Designing a minibinder against a Bacteroidota GNAT family acetyltransferase

The binder covers a surface of this acetyltransferase that runs from a helical patch of acidic and hydrophobic side chains, across strands and their neighboring loops, to a proline-rich loop.

The target sequence is: METTTSTSIIPYSPEYQPDFKRLNIEWISRYFTVEQHDLEQLDQPEVYVLPNNGQIFFAKIDNDVVGCVAMVNTGTPDRGETGFELAKMAVSPAAQGKGIGKLLCLAAIDYARQLGVKTVWLESNRILTPALTMYASVGFREVPSVPTPYSRADIRMEMIL

The starting minibinder, 86 residues long, is: GLSEEEFAALFREAHEALRAVIRKRLAEAKARAARLGAEEGARTRRRLIREIGQFPQSQSIALRRAVERYDPERLLELRRFFRSLL

Modelled complex:
């Protein structure tokens, strides 16, 4: 007798907006303060995340949505300074340690490559060591910080595609 | 020139002003759609939300460029521009 488990990565649809919000509020409120910039993206991704080829990817194990990541268009392709922000990476505690974050990150990067995006950047906090280790493992490198909408951010990383 | 802290505060002020414009435009789109019949209102709301989304992207790019170039005069211009739309 065997139980079958499947893991899939799927793109955003409106039925998953509650999962996008739930997954991110969990870690933000655990370690930091939820900011208005967070709520704008989490409550209305159709305005703040998805425009101009932005995307959100979800990880499902069977029927459970256990993780997500957003790609926000932050550059202009016509000037050769194309860039996406990788944001709102979240994996539920029960699903951590199973490589879900890396699968989400790689799916988001592959999406950006298919669009011809030159750079992906992210902002994070040094206390989030497992996430930073995973970002480094896929090719992100720390770069100098710049002002950011997030008061919690103290590290910026970039990957050239 | 501005200190690093003052520059970061200026960026955050300009960014907050942009967010306020977006919130205002969303509220206006919702109110405009509500004055229409349900089918026409729903189509209008979706169209206006798409159009609003283009504005945040272009203005967010302008803000990021000003920050990356350490250009406080540009941040002041953007903040003033966003506030003028409120």
């Amino acid at each position: 007798m065997e139980t079958t488990t499947s893991t899939s990565i799927i793109p955003y649809s409106p039925e998953y907006q509650p999962d996008f919000k739930r997954l991110n509020i969990e870690w933000i409120s655990r370690y930091f303060t939820v900011e208005q910039h967070d709520l704008e993206q989490l409550d209305q991704p159709e305005v703040y995340v998805l425009p101009n080829n932005g995307q959100i990817f979800f990880a499902k194990i069977d029927n459970d949505v256990v993780g997500c990541v957003a790609m926000v268009n932050t550059g202009t392709p016509d000037r050769g300074e194309t860039g996406f922000e990788l944001a709102k990476m979240a994996v539920s505690p029960a699903a951590q340690g199973k490589g879900i974050g890396k699968l989400l990150c790689l799916a988001a990067i592959d999406y950006a490559r298919q669009l011809g995006v030159k750079t992906v950047w992210l902002e994070s906090n040094r206390i989030l060591t497992p996430a930073l280790t995973m970002y480094a493992s896929v090719g992100f490198r720390e770069v100098p910080s710049v002002p950011t909408p997030y008061s919690r951010a103290d590290i910026r990383m970039e990957m050239i595609l | 020139g501005l200190s690093e802290e003052e520059f970061a505060a200026l960026f955050r002020e300009a960014h907050e002003a942009l967010r306020a414009v977006i919130r205002k435009r969303l509220a206006e789109a919702k109110a405009r759609a509500a004055r229409l019949g349900a089918e026409e209102g729903a189509r209008t709301r979706r169209r206006l939300i798409r159009e609003i989304g283009q504005f945040p992207q272009s203005q967010s790019i302008a803000l990021r460029r000003a920050v990356e170039r350490y250009d406080p005069e540009r941040l002041l211009e953007l903040r003033r521009f966003f506030r003028s739309l409120l």

The binder meets the target through its first two helices. Every structure and outcome here comes from computer prediction and scoring of the interface, with nothing measured. Edits are always to the binder, and target residues are always marked as the target's. The starting design is the first running best.

1. What does H15→D + R19→S do in the first helix? It is predicted to diminish binding. H15 rests against target P149, while R19 lies along target Q36 and E40 and forms a salt bridge with the latter. The variant cannot be placed reliably, so its contacts are unknown, but a short, neutral serine could not keep that charge pair.

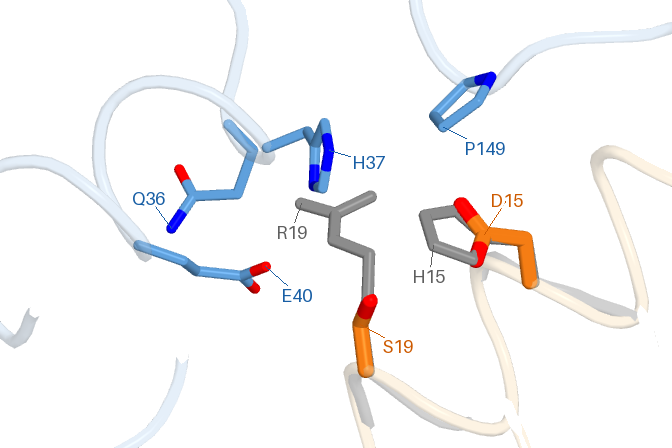
R19→S and H15→D overlaid on the earlier pose near target Q36, H37, E40 and P149, with old side chains gray, new ones orange and target residues blue. Each close-up shows one of several predicted models, with close polar atoms joined by dashes; some don't hold up in repeat predictions, and the text doesn't count them.

2. How does L26→D + R65→K fare? This variant is predicted to bind worse, and its position on the target is uncertain. L26 grazes target Q44, V47 and Y48, a partly hydrophobic patch that may disfavor aspartate. R65 hydrogen-bonds to target T76, and lysine keeps its charge but changes its bonding geometry. Either edit could be responsible.

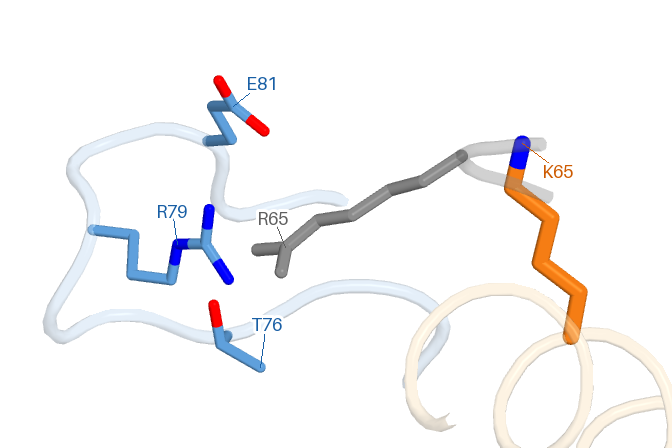
R65→K overlaid on the earlier pose, with target T76, R79 and E81.

3. Where does H15→T + I52→W + R65→N stand against the running best? It is inferior by the score, with no dependable placement. Shorter side chains may forfeit H15's packing with target P149 and R65's hydrogen bond to target T76, while tryptophan adds bulk where I52 only brushes target V47.

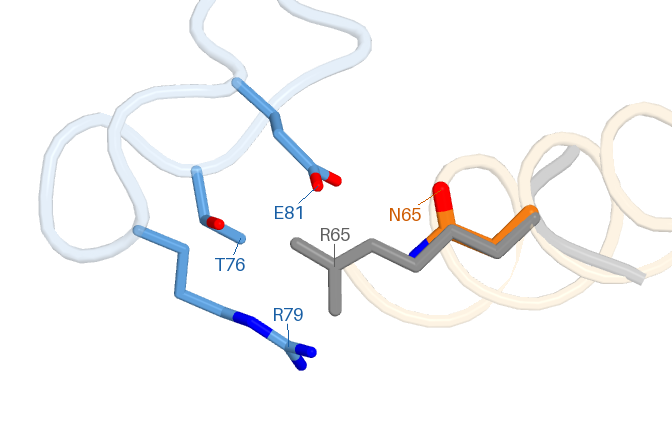
R65→N overlaid on the earlier pose, with target T76, R79 and E81.

4. What follows from G53→Y + I61→K in the second helix? The pair is predicted to diminish binding and yields no trustworthy pose. G53 sits close to target V47 and P51, where a ring may not fit. I61 lies against target T74, G75 and T76, and lysine would bring a charge into that packing.

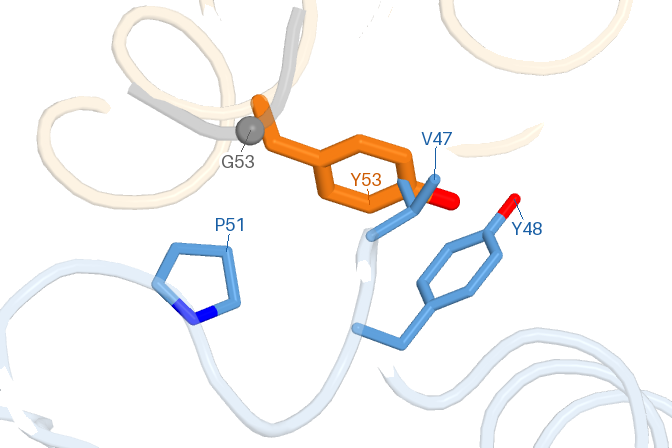
G53→Y overlaid on the earlier pose, with target V47, Y48 and P51.

5. How does R19→S + Q54→A compare? It is predicted to bind worse, so the starting design remains the running best. No reliable complex emerges. Q54 only skims target N52, making the loss of R19's salt bridge to target E40 the likelier cause, although R19→S has not been tested alone.

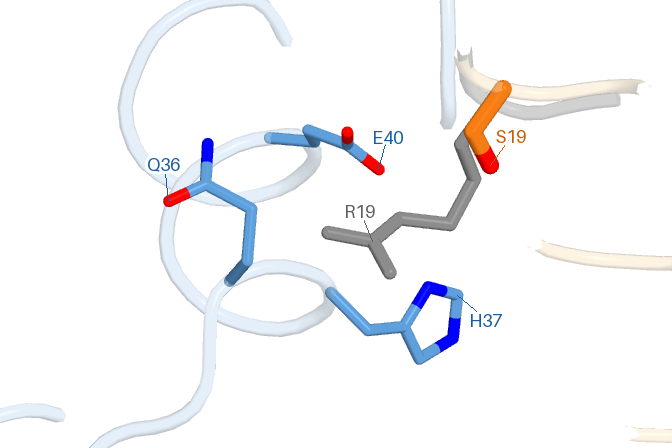
R19→S overlaid on the earlier pose, with target Q36, H37 and E40.

6. What does E68→L + L85→Q do? It is predicted to boost binding, and both edits carry forward. In the second helix, E68's salt bridge to target R156 gives way to leucine packing against target V146, suggesting that a hydrophobic contact serves this spot better. Position 85, in the third helix, has no lasting target contact either way, though an indirect contribution is possible.

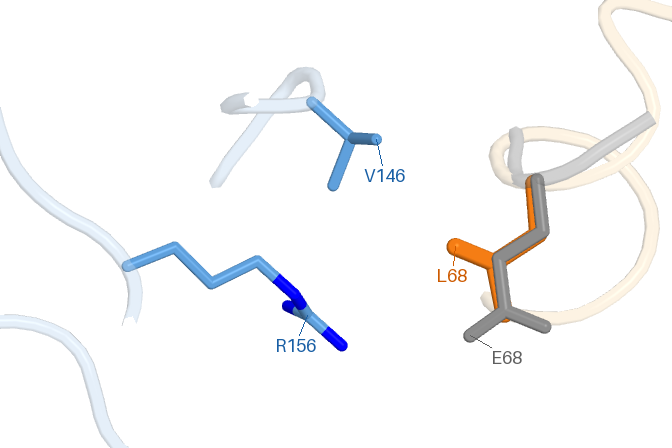
E68→L with target V146 and R156.

7. What follows from P56→N + L76→F? The variant is predicted to bind far better and becomes the running best. P56 only grazes target V47, whereas N56 settles against target Y48. R19 also gains contact with target H37, while Q57 loses its packing against target N73. Proline lacks a backbone hydrogen-bond donor, so replacing it may steady the second helix. Position 76 makes no consistent contact before or after, but its share cannot be separated out.

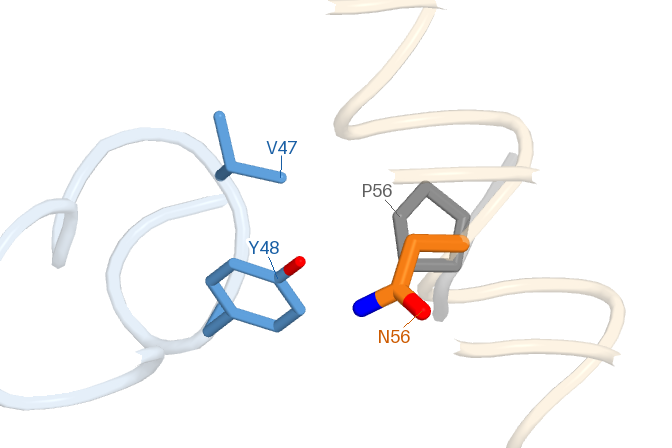
P56→N with target V47 and Y48.

8. How does F7→H + R12→K + R64→E fare? It is inferior by the score. H7 loses the phenylalanine's contact with target P147, and position 12 still just brushes target T148. R64 lies against target T74 and W121, but E64 merely skims those residues and target T82. Packing also disappears at target H37, E46 and V146. These losses seem to outweigh any relief from removing a positive charge near target R156.

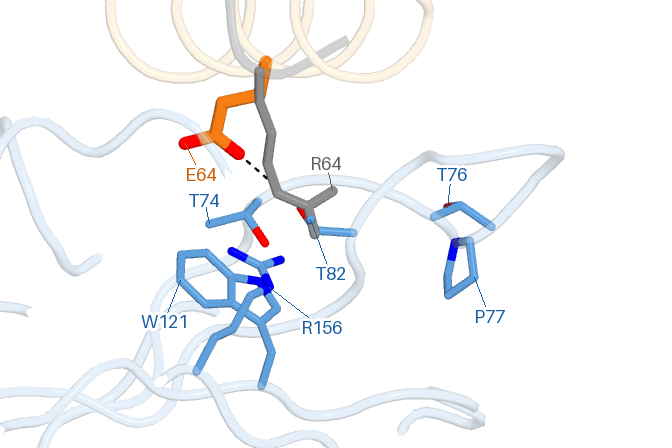
R64→E with target T74, T76, P77, T82, W121 and R156.

9. Where does R45→K + Q57→N + S60→M stand? Superior by the score, it becomes the running best. The shorter N57 keeps the hydrogen bonds to target N52 and the backbone of target N73, and adds packing against target P51. Meanwhile, R64 gains a salt bridge with target E85 and no longer sits close to the like charge of target R156. Both changes plausibly help. Positions 45 and 60 hold no steady contacts but could act indirectly.

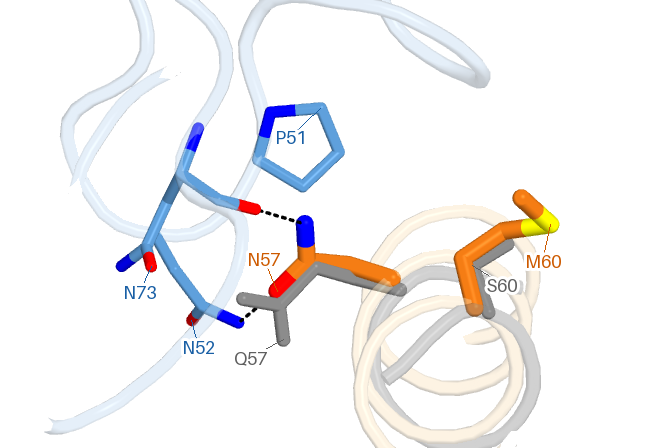
Q57→N and S60→M with target P51, N52 and N73.

10. What is the effect of F11→V + L26→Y + N57→Q? Together they are predicted to diminish binding. F11 spans target P147, T148 and P149, while valine reaches only the last. Q57 keeps its hydrogen bonds but gives up target P51, and A8 and V67 also lose contacts with the proline-rich loop. Y26 retains target V47 and adds packing with target Q44 and a hydrogen bond to target E46, but these and other gains apparently fall short.

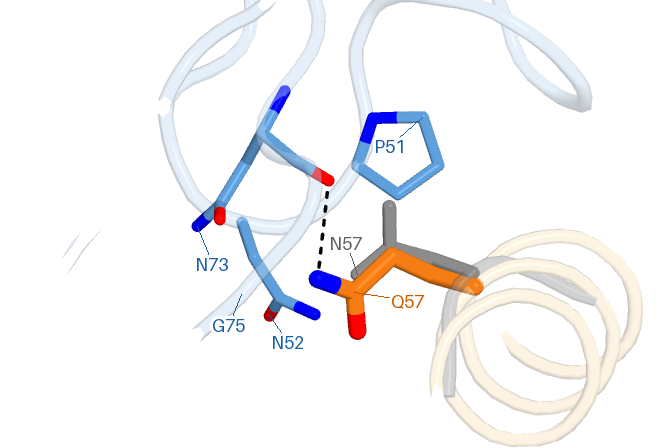
N57→Q with target P51, N52, N73 and G75.

11. How does I22→R + I49→A compare? It is predicted to bind far worse and cannot be positioned with confidence. I22 lies against the ring of target Y48, a contact that probably suits a compact hydrophobic side chain better than a long, charged one. I49 only grazes target E46 and V47, though trimming it may also matter.

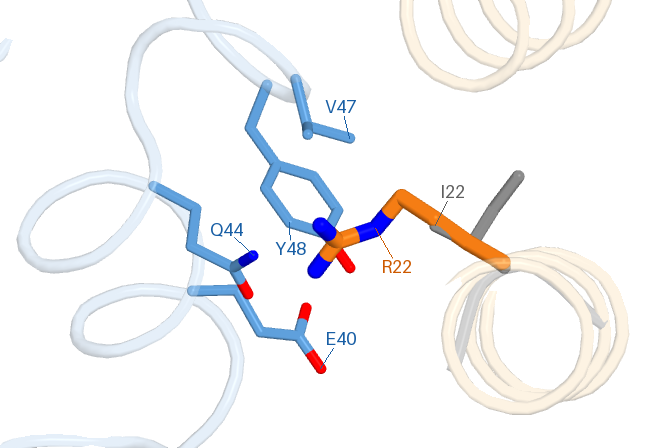
I22→R overlaid on the earlier pose, with target E40, Q44, V47 and Y48.

12. What does L26→A + I52→P do? This pair is predicted to diminish binding sharply. In the running best, L26 rests on target V47, but alanine only brushes target Q44. P52 loses the isoleucine's light touch on target V47, and R19 parts from target H37. Proline may also distort the second helix.

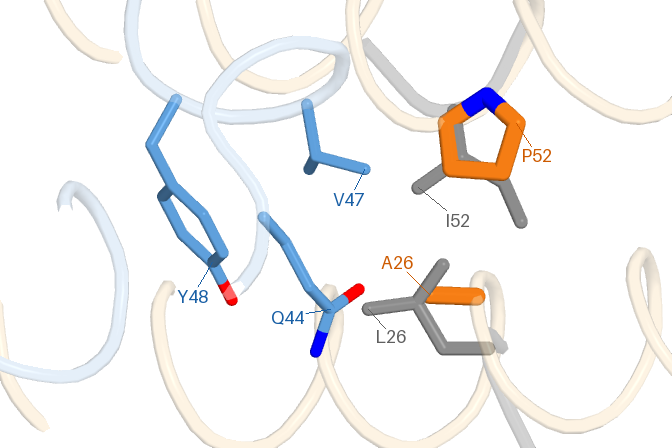
L26→A and I52→P with target Q44, V47 and Y48.

13. What follows from A8→Y + L26→I + I61→A? The result is inferior by the score. Y8 and I26 preserve the contacts with target P147 and V47, respectively. A61, however, scarcely reaches target T74 and G75, where isoleucine packs. R64 also loses target W121, and R19 loses target H37. The smaller side chain at 61 is the likeliest cause, though it is not isolated.

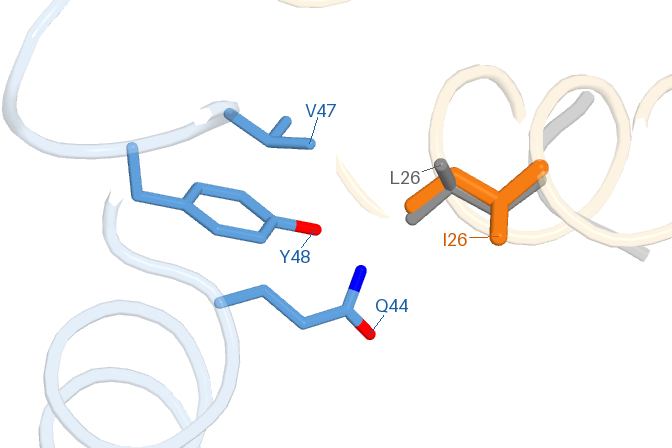
L26→I with target Q44, V47 and Y48.

14. How does F11→Y + N57→Y fare? It is predicted to bind much worse. Y11 keeps target P147 and T148 but misses target P149. Y57 lies against target N52 and N73 and hydrogen-bonds to the latter, yet loses target P51 and the hydrogen bond to target N52. Although R65 gains target P77, the binder loses packing at target G75 and V146 and the salt bridge to target E85, suggesting that added bulk shifts the second helix.

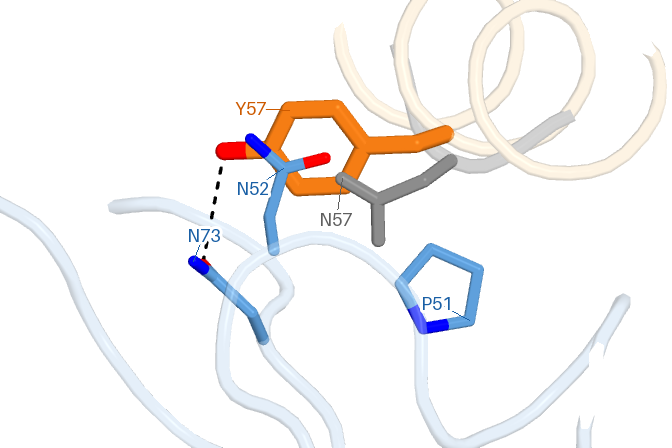
N57→Y with target P51, N52 and N73.

15. What is the effect of R19→L + L26→Y? It is predicted to diminish binding. L19 packs against target E40 and Y48, but gives up target H37 and the salt bridge to target E40. Y26 again adds contact with target Q44 and a hydrogen bond to target E46. The lost charge pair is a plausible cause, though tyrosine may carry a cost of its own.

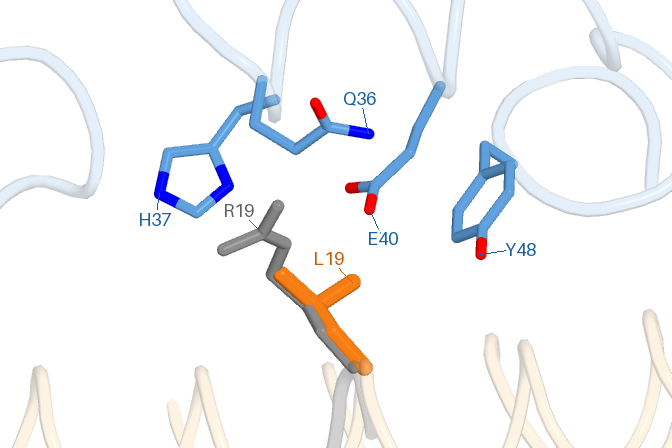
R19→L with target Q36, H37, E40 and Y48.

16. Where does G53→I + R64→Y stand? It is far inferior by the score, with no reliable pose to inspect. Isoleucine may crowd target V47 and P51, which glycine just touches. Tyrosine cannot reproduce R64's salt bridge to target E85 and may fit less well against target T74 and W121.

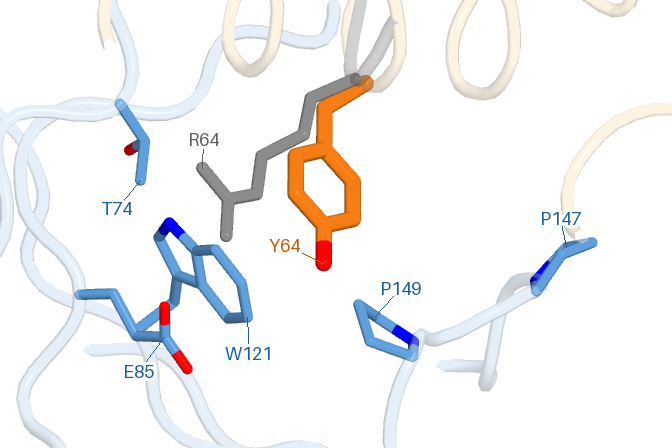
R64→Y overlaid on the earlier pose, with target T74, E85, W121, P147 and P149.

The best design overall is variant 9, which carries R45→K + P56→N + Q57→N + S60→M + E68→L + L76→F + L85→Q. It is predicted to bind far better than the start, and its interface is modelled with confidence.

Its sequence is: GLSEEEFAALFREAHEALRAVIRKRLAEAKARAARLGAEEGARTKRRLIREIGQFNNSQMIALRRAVLRYDPERLFELRRFFRSQL

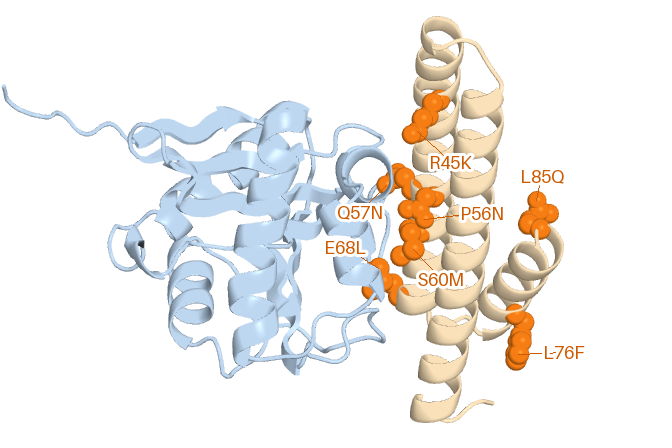
The whole final complex, with the target pale blue, the binder pale orange and side chains that differ from the start as orange spheres.

Along the binder's first helix, the predictions favor phenylalanines at 7 and 11 against the target's P147 to P149 loop, supported by A8 and H15. They also favor arginines at 19 and 23 paired with target E40, and aliphatic I22 and L26 against target Y48 and V47.

Along the second helix, they favor small amides at 56 and 57, with N56 against target Y48 and N57 hydrogen-bonded to target N52 and the backbone of target N73. I61 supplies hydrophobic bulk at target T74 and G75, and R64 combines packing on target T74 and W121 with a charge pair to target E85. Nonpolar V67 and L68 cover target V146. The final model also has Q54 hydrogen-bonded to target N52 and R69 paired with target D78.

Because every variant combines edits, these preferences are inferences. The predictions favor designs that avoid proline at 52 or 56, bulk at 53 or 57, charge at 22, 26 or 61, smaller side chains at 11, 26 or 61, and the loss of arginine at 19 or 64.